# Reading the interface between a minibinder and an (Fe-S)-binding protein

The target, an (Fe-S)-binding protein from Hyphomicrobiales, or possibly one domain of it: MAACRFPASGRVVYFPSCATRMFGAPTRENGMLPTTDAMLELLKRAGYNPVVPEKLDGQCCGQPFQSKGFPEEADRLGDALNVTLDSLSGSGKFPVVTDASTCARHIKGHPGESEVADSAEFLLSHVLPNLKITKKVPVLAVHHNCSAQRLKEQSTIEALAHAMAEKVVVLSSFTCCGYGGDRGLFAPELNAHATRFVKSEIPADCALGVSTVSTCASGLTEHAGIPFVSIASVLEMVSQP

The starting design, a 78-residue minibinder: GLWEETQRLMERLEKLMRKLKRQGNDELYPKAAFLYGGLMMIPEIIQQFGPLSKRLERRIERILRRIEREMEKIERKV

This is the structural model for those sequences.
């Protein structure tokens, strides 16, 4: 999605993913806005006019159904969502942003007229150039989940991290957290081993981490000894218009 | 535990979804489907991050209670 097609003055449609709506923080935690609030604030700060679909309870991209072997339900949900997004985007006149890359990919796999981006892609190309970074995080841990690696988003996520932090530490010991991954069965004892070593990868001077999926962030927060939050929450905290 | 409670809610919601689909209830079926999508994520969290801390267990319990309340609202309209 080219930045010159969607200058920071028009509407942007923001669709909060099912994972963010179900598992995201309900209120400010550790001085940071929840993902949905941070996304809305960042879009406004960059000069956009953000719009969220009014009846989210009936809206889902369908990706969880696809990953669990319910393709007809996944298609029905995706098709219904695209009707809503096309209406709000003016049939592709305005961009659409979602906060999960697997949702963005699933939406793009269905007929529709909207140009859809995930939050990392849109924040890097359309939002960050219109922000002032006023106080970088000293050290930021970055987790790349299985879906981010499969979608080759590591460089986009790391570019955002470097804009937000003086030092970036990329975690290597735990890469799969379930949501948005291959949906493969993992033995609990193998996962327990992997999560045990996450804390050892966190430098003593690192107080904050990011992950792109809220279920991953919640689980990592429990095992790493520091909060893991969305990229949007950190970017909002460190930036000004 | 959380696994068994989640499975029971998934089974109950599957029955509700089948009923709504047979009835052609296009208003309520997508709402039930959204709730089921959320429930499907919980077994993966348990498998990926287990054993869970008490903090994460309580957070998941609150999500399950919220899902159950929304299911009950749908069930009263059927």
């Amino acid at each position: 999605m080219a930045a010159c097609r969607f200058p920071a003055s028009g509407r942007v449609v923001y669709f909060p993913s099912c994972a963010t709506r179900m598992f995201g923080a309900p209120t400010r935690e550790n001085g940071m806005l929840p993902t949905t609030d941070a996304m809305l604030e960042l879009l406004k700060r960059a000069g956009y006019n953000p719009v969220v679909p009014e009846k989210l309870d009936g809206q889902c991209c369908g990706q969880p159904f696809q990953s669990k072997g319910f393709p007809e339900e996944a298609d029905r949900l995706g098709d219904a969502l695209n009707v809503t997004l096309d209406s709000l985007s003016g049939s592709g006149k305005f961009p659409v942003v979602t906060d999960a890359s697997t949702c963005a990919r699933h939406i793009k796999g269905h007929p529709g007229e909207s140009e859809v981006a995930d939050s990392a892609e849109f924040l890097l190309s359309h939002v960050l150039p219109n922000l002032k970074i006023t106080k970088k995080v000293p050290v930021l841990a970055v987790h790349h989940n299985c879906s981010a690696q499969r979608l080759k988003e590591q460089s986009t996520i790391e570019a955002l991290a470097h804009a937000m932090a003086e030092k970036v530490v990329v975690l290597s010991s735990f890469t799969c957290c379930g949501y948005g991954g291959d949906r493969g069965l993992f033995a609990p004892e193998l996962n327990a081993h992997a999560t045990r070593f996450v804390k050892s990868e966190i430098p003593a001077d690192c107080a904050l981490g990011v992950s792109t999926v809220s279920t991953c962030a919640s689980g990592l927060t429990e095992h790493a000894g520091i909060p893991f939050v969305s990229i949007a929450s950190v970017l909002e905290m460190v930036s000004q218009p | 535990g959380l696994w068994e409670e989640t499975q029971r809610l998934m089974e109950r919601l599957e029955k509700l979804m089948r009923k709504l689909k047979r009835q052609g209830n296009d208003e309520l079926y997508p709402k039930a489907a959204f709730l089921y999508g959320g429930l499907m994520m919980i077994p993966e969290i348990i498998q990926q991050f287990g054993p869970l801390s008490k903090r994460l267990e309580r957070r998941i319990e609150r999500i399950l209670r919220r899902i159950e309340r929304e299911m009950e609202k749908i069930e009263r309209k059927v």

The site runs from a patch around the target's Pro64 and Phe65, across its Met22 and Phe23, to a region bordered by its Cys177 and His223. The binder lays helix 2 along this surface, flanked by helices 1 and 3. All structures and outcomes here are computed, and none is measured.

Every substitution is in the binder. Each mutant is built on and compared with the reference, the best design so far, which is initially the starting design.

## Along helix 2

Binder Lys31 only grazes the target's Asp57 and Gly58. After K31A, how well does the mutant bind?

Prediction: Probably about as well as before. Alanine grazes the same pair, so the long side chain seems to contribute little here. The reference stays.

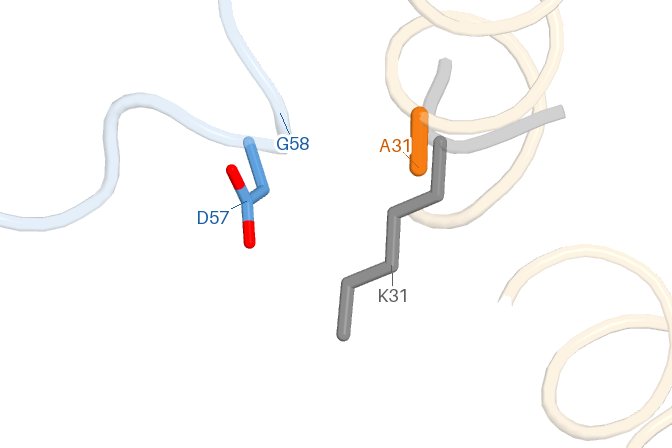
K31A beside target Asp57 and Gly58, with the old side chain gray, the new one orange and target residues blue. Only one of the repeated predictions is pictured each time, with dashes for its possible hydrogen bonds; some don't hold up in repeat predictions, and the text doesn't count them.

Binder Glu44 brushes the target's Lys68, Gly178 and Tyr179. Binder Phe49 packs against target Phe174, Thr195, Gly219 and His223, with a backbone hydrogen bond to that histidine. What do E44R and F49Y together do to binding?

Prediction: They impair it. The mutant has no reliable placement and is dropped. Arginine may be repelled by target Lys68, or the tyrosine hydroxyl may not fit; we cannot separate the two.

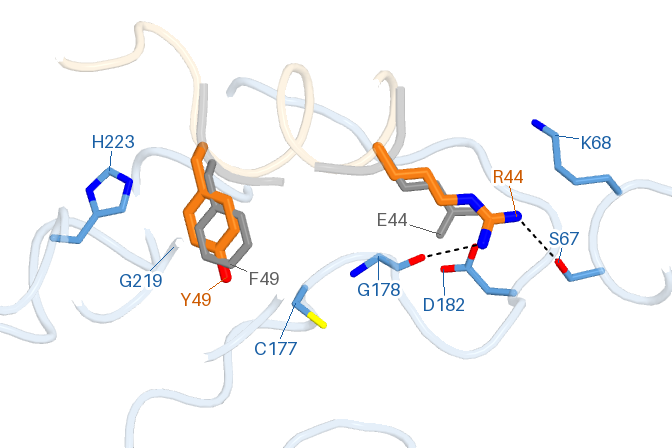
E44R and F49Y, with target residues including Lys68, Gly219 and His223.

Binder Tyr36 rests on target Phe65. Does Y36H raise binding?

Prediction: No, it lowers it, and the binder's position becomes uncertain. A smaller, more polar ring probably covers phenylalanine less well. Tyrosine stays.

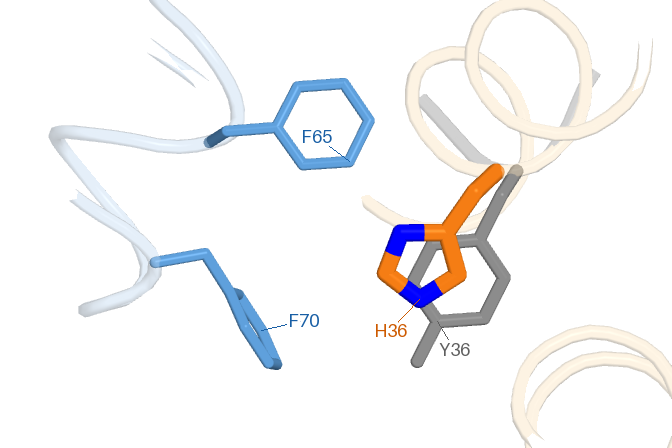
Y36H with target Phe65 and Phe70.

Binder Gln48 lies against the target's Cys177 and Gly178, and binder Ile63 against its Met22 and Phe23. In which direction do Q48I and I63V push binding?

Prediction: Neither way, so the reference stands. Ile48 keeps only the Cys177 contact, Val63 keeps both partners, and binder Arg66 gains a hydrogen bond to the backbone of target Arg21. Valine plausibly preserves enough of the nonpolar packing.

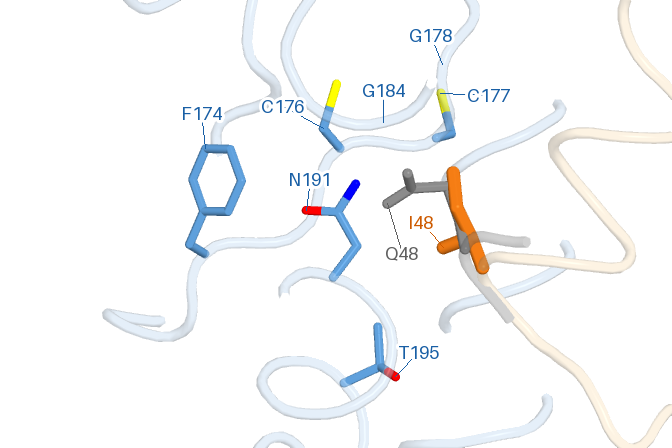
Q48I among target residues including Cys177, Gly178 and Asn191.

Return to binder Glu44, with its light touch on target Lys68, Gly178 and Tyr179. Is E44P likely to hurt the interaction?

Prediction: No, it probably stays the same. Proline packs on target Gly178. It usually strains a helix, and the contacts do not explain why it is tolerated. It is not adopted.

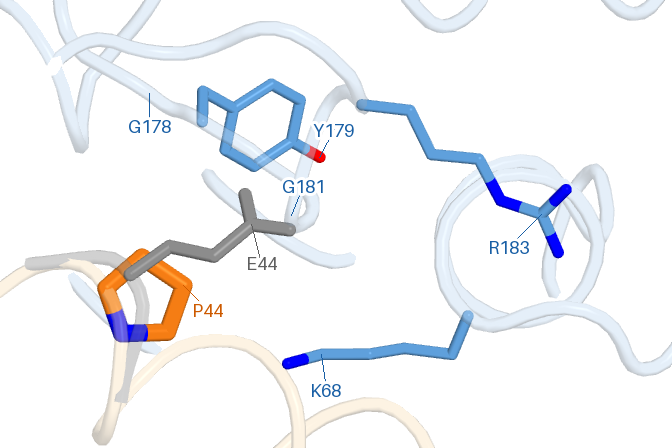
E44P near target Lys68, Gly178 and Tyr179.

## Helix 3 and its neighbours on helix 2

Binder Ile63 covers the target's Met22 and Phe23. How well does the I63D mutant bind?

Prediction: Probably less well than the reference, and no dependable binding arrangement emerges. Burying a carboxylate against nonpolar side chains likely costs hydration with nothing in return. Isoleucine stays.

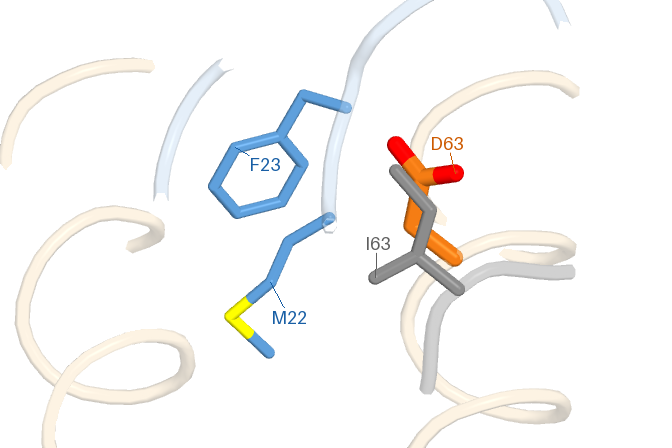
I63D facing target Met22 and Phe23.

Binder Pro30 sits on target Gly58, binder Ile45 on target Phe23 and Thr215, and binder Ile63 on target Met22 and Phe23. What is the combined effect of P30L, I45L and I63R?

Prediction: Binding suffers, and the mutant, which cannot be placed with confidence, is set aside. Another charge at position 63 is a reasonable suspect, but either leucine could share the blame.

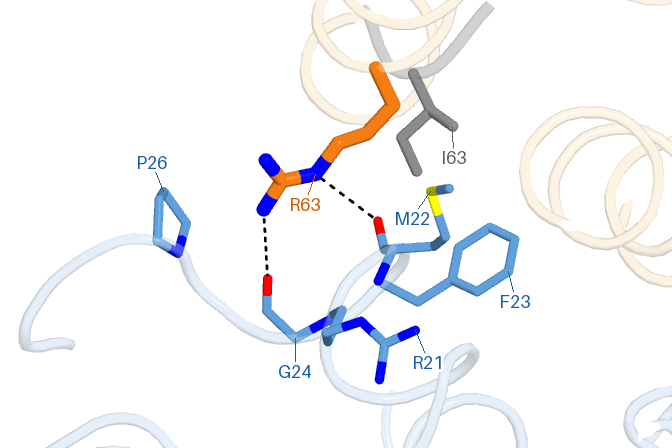
I63R with target residues including Arg21, Met22 and Phe23.

Binder Glu44 skims target Lys68, Gly178 and Tyr179, while binder Gln47 just reaches target Asn191. Do E44T and Q47A strengthen binding?

Prediction: They don't; binding is flat, and neither is kept. Thr44 packs on target Gly178, and Ala47 lightly touches target Pro188 and Asn191. Both positions appear peripheral.

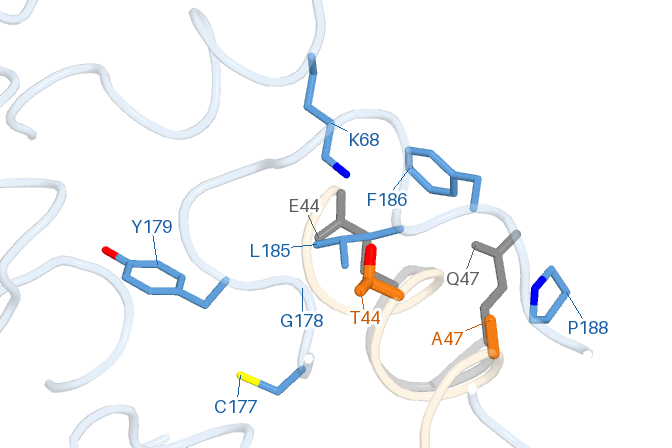
E44T and Q47A, with target residues including Lys68, Gly178 and Pro188.

## The flanks of the interface

Binder Glu14, on helix 1, has no lasting contact with the target. Which way does E14M move binding?

Prediction: Upward. Met14 packs on target Phe70, and its flexible, nonpolar chain probably suits that ring better than a carboxylate does. Binder Tyr29 also settles against target Arg76, and binder Gln48 hydrogen-bonds to the backbone of target Cys176. This mutant becomes the reference.

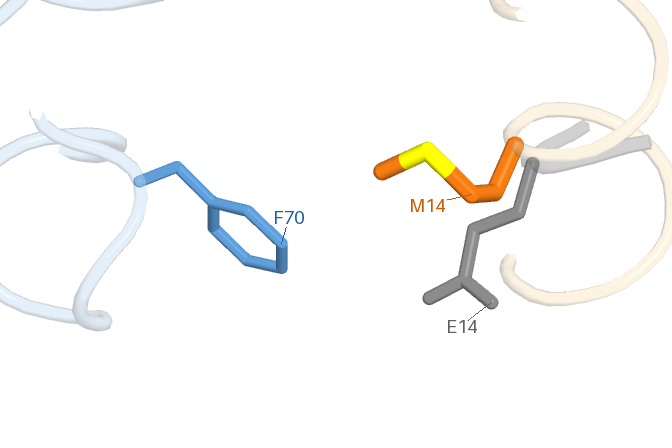
E14M beside target Phe70.

Binder Phe49 now contacts target Cys177, Thr195, Gly219 and His223, while binder Arg66 hardly reaches target Arg21 and Met22. Would F49N with R66W harm the interaction?

Prediction: Yes, it likely would, and neither is retained. Asn49 hydrogen-bonds to target His223 but loses the ring's packing, and Trp66 only skims target Met22. Binder Met41 leaves target Cys18, and binder Gln48 trades packing on target Asn191 for a hydrogen bond to the Cys177 backbone. Losing the ring is the likelier cause, though it is not tested alone.

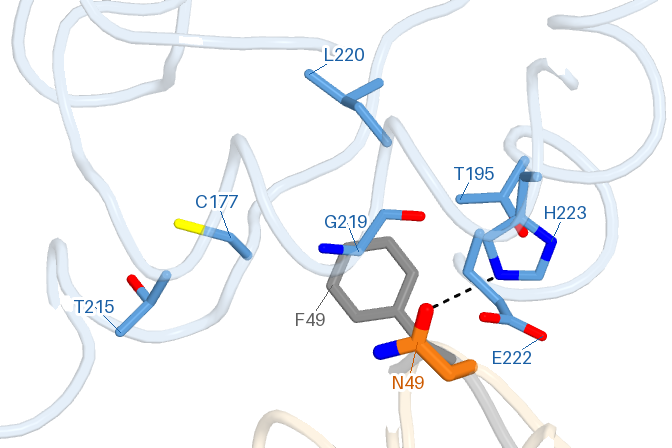
F49N among target residues including Thr195, Gly219 and His223.

## The first half of helix 2

Binder Gly38 makes faint contact with target Met22 and Phe23. After G38K, how well does the binder hold on?

Prediction: Probably far less well, with no convincing placement on the target. Faint contact need not mean spare room: a long, charged side chain probably cannot fit where the helix passes over these residues. Glycine stays.

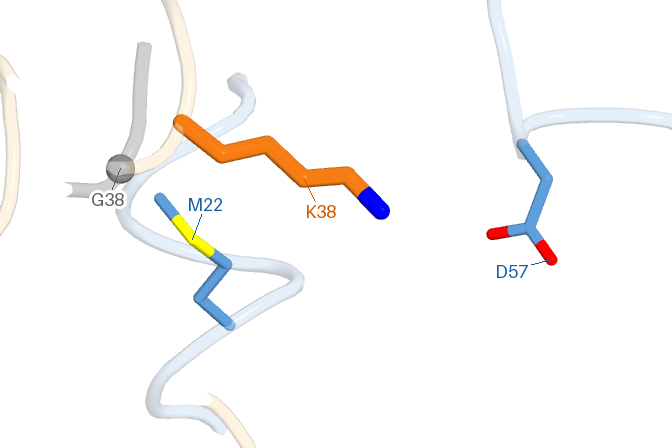
G38K with target Met22 and Asp57.

Next door, binder Gly37 is just in touch with target Pro64 and Phe65. What does G37A do to binding?

Prediction: It improves it greatly. Ala37 packs on target Pro64. The methyl group probably fills a small gap, and alanine also favors a helix more than glycine does. The mutant takes over as the reference.

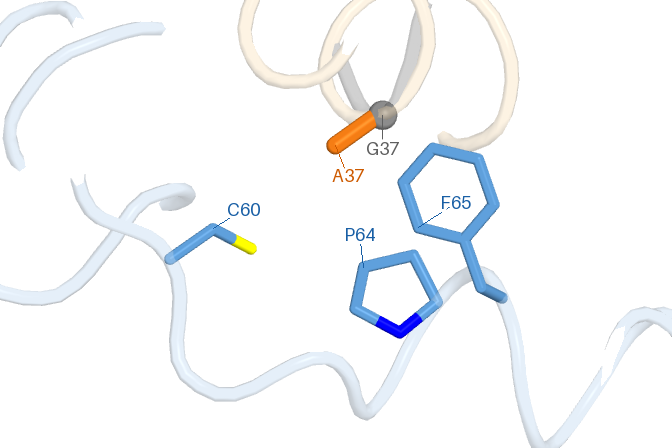
G37A near target Cys60, Pro64 and Phe65.

Binder Ala33 nestles against target Phe65 and Leu77. Does A33Y raise binding?

Prediction: No, it lowers it sharply, and the complex can no longer be modelled reliably. A space that suits a methyl group is probably too tight for a ring. The substitution is discarded.

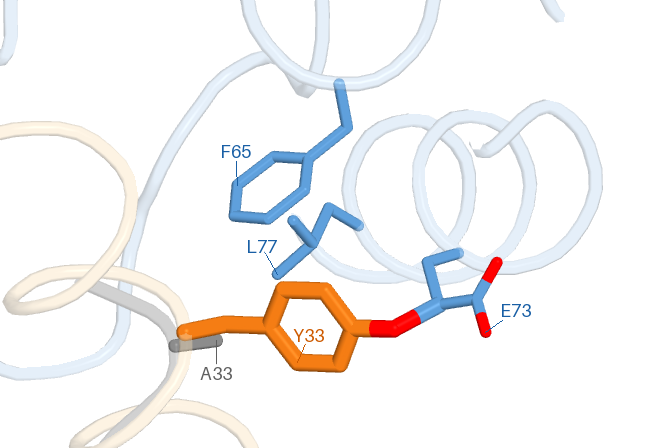
A33Y with target Phe65, Glu73 and Leu77.

Take the same Ala33, against target Phe65 and Leu77, along with binder Pro30, against target Gly58. Where do P30N and A33G send binding?

Prediction: Upward, and both enter the reference. Asn30 touches target Leu77 as well as Gly58, while Gly33 retains only slight contact with Phe65 and Leu77. The helix may seat more comfortably without the proline or the methyl group, but neither substitution can claim the gain alone.

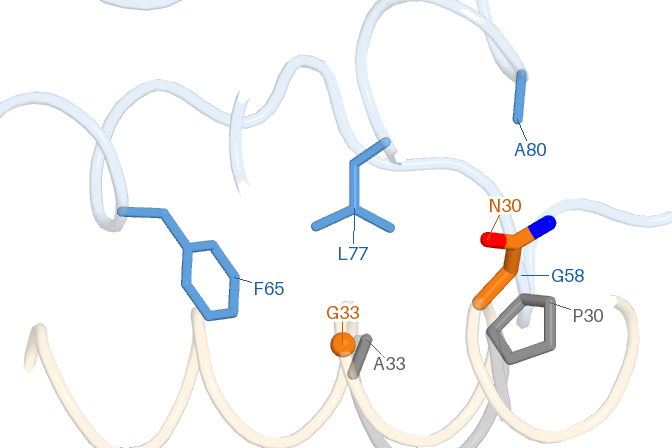
P30N and A33G, with target Gly58, Phe65, Leu77 and Ala80.

## The second half of helix 2, and helix 1

Binder Ile45 packs against target Phe23 and Thr215. Is I45Y likely to weaken the interaction?

Prediction: Yes, so isoleucine stays. Tyr45 contacts target Thr215, Ser218 and Gly219, hydrogen-bonding to Ser218 and the Gly219 backbone. It gives up target Phe23, however, which binder Ile60 now touches. The new bonds apparently do not repay the loss of isoleucine's nonpolar fit.

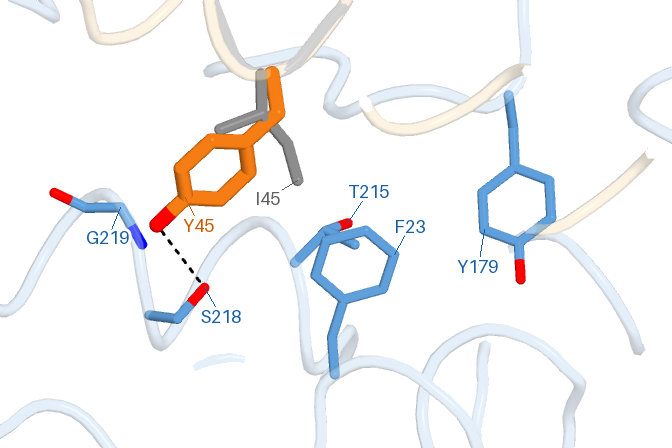
I45Y with target residues including Phe23, Thr215, Ser218 and Gly219.

In the current reference, binder Gln48 lies against target Cys177 and Asn191. How well does the Q48M mutant bind?

Prediction: Probably much less well, and it is dropped. Met48 packs on target Cys176 and Cys177 but leaves Asn191, and binder Lys21 loses a salt bridge to target Glu72. Lost polarity is an incomplete explanation, since isoleucine was tolerated in an earlier pairing. The contacts do not account for so large a fall.

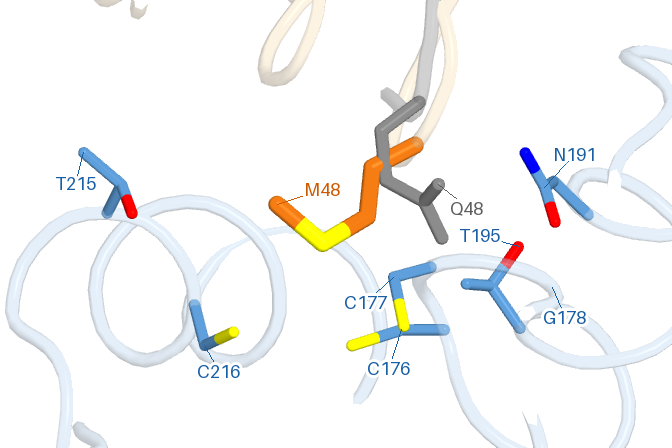
Q48M with target residues including Cys176, Cys177 and Asn191.

Starting again from binder Gln48, on target Cys177 and Asn191, include binder Ile63, now on target Phe23. What do Q48M and I63V together do to binding?

Prediction: They impair it severely, leaving the reference unchanged. Met48 contacts target Phe174, Cys176 and Cys177, Val63 stays on target Phe23, and binder Glu27 gains a salt bridge to target Lys55. Since Q48M alone also fares badly, methionine is the probable cause.

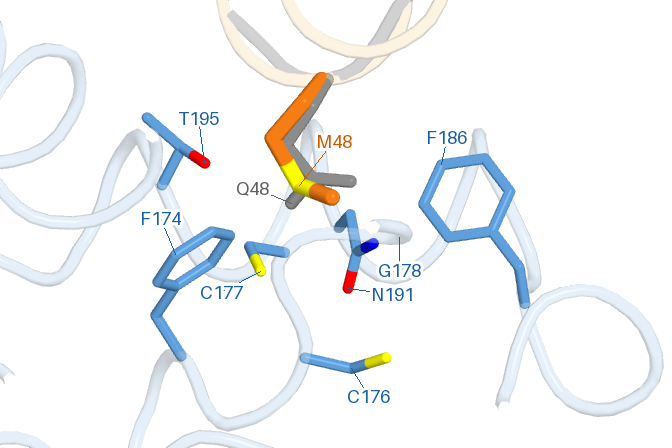
Q48M in the double mutant, with target residues including Phe174, Cys176 and Cys177.

Binder Lys21 forms a salt bridge with target Glu72, binder Met40 packs on target Pro64, Phe65 and Lys68, and binder Gln47 has no persistent partner. Do K21E, M40L and Q47N raise binding?

Prediction: They do, and all are carried forward. Glu21 pairs with target Arg76, Leu40 keeps methionine's partners, and Asn47 stays unengaged, while binder Phe49 loses contact with target Thr195. In the starting design Lys21 sat near the like-charged Arg76, so charge reversal is a plausible benefit, though its share is unknown.

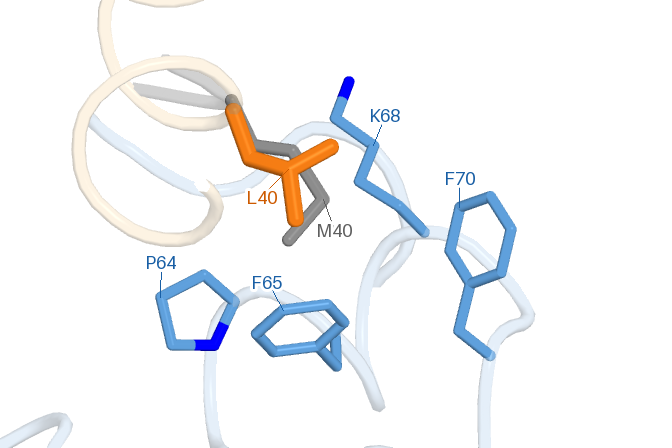
M40L with target Pro64, Phe65, Lys68 and Phe70.

## The whole interface

The best design carries E14M, K21E, P30N, A33G, G37A, M40L and Q47N. It is predicted to bind far better than the starting design, with a confidently modelled interface.

Its sequence: GLWEETQRLMERLMKLMRKLERQGNDELYNKAGFLYAGLLMIPEIINQFGPLSKRLERRIERILRRIEREMEKIERKV

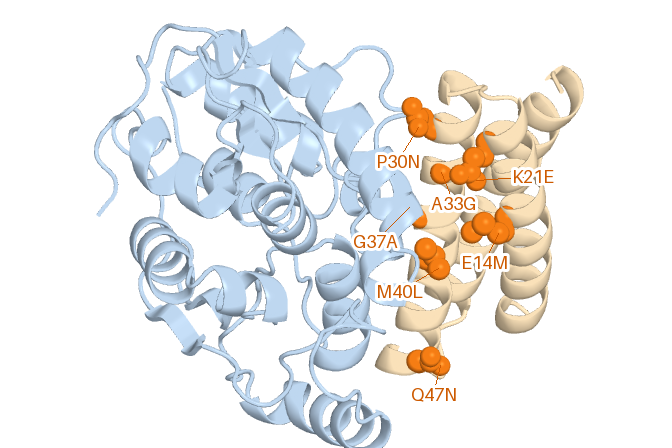
The final complex, with the target pale blue, the binder pale orange and side chains that differ from the start as orange spheres.

What does this target want? The predictions favor a nonpolar centre: binder Phe34, Met41, Ile42, Ile45 and Ile63 around the target's Met22 and Phe23, and binder Met14, Met17, Tyr36 and Leu40 on the patch formed by its Pro64, Phe65 and Phe70. Toward the other end, they favor keeping binder Phe49 against target Gly219 and His223, and binder Gln48 against target Cys177.

Where helix 2 passes close to the target, they favor small side chains: alanine at binder position 37, glycine at 38, and glycine at 33 together with asparagine at 30. At the rim, the favored design matches charges, with binder Glu21 and Asp26 on target Arg76 and binder Arg18 on target Glu73. Binder positions 31, 44 and 47 appear more forgiving.

The predictions argue against bulk at binder positions 33 and 38, charge at 63, histidine at 36, methionine at 48, and tyrosine at 45, even with the hydrogen bonds it adds.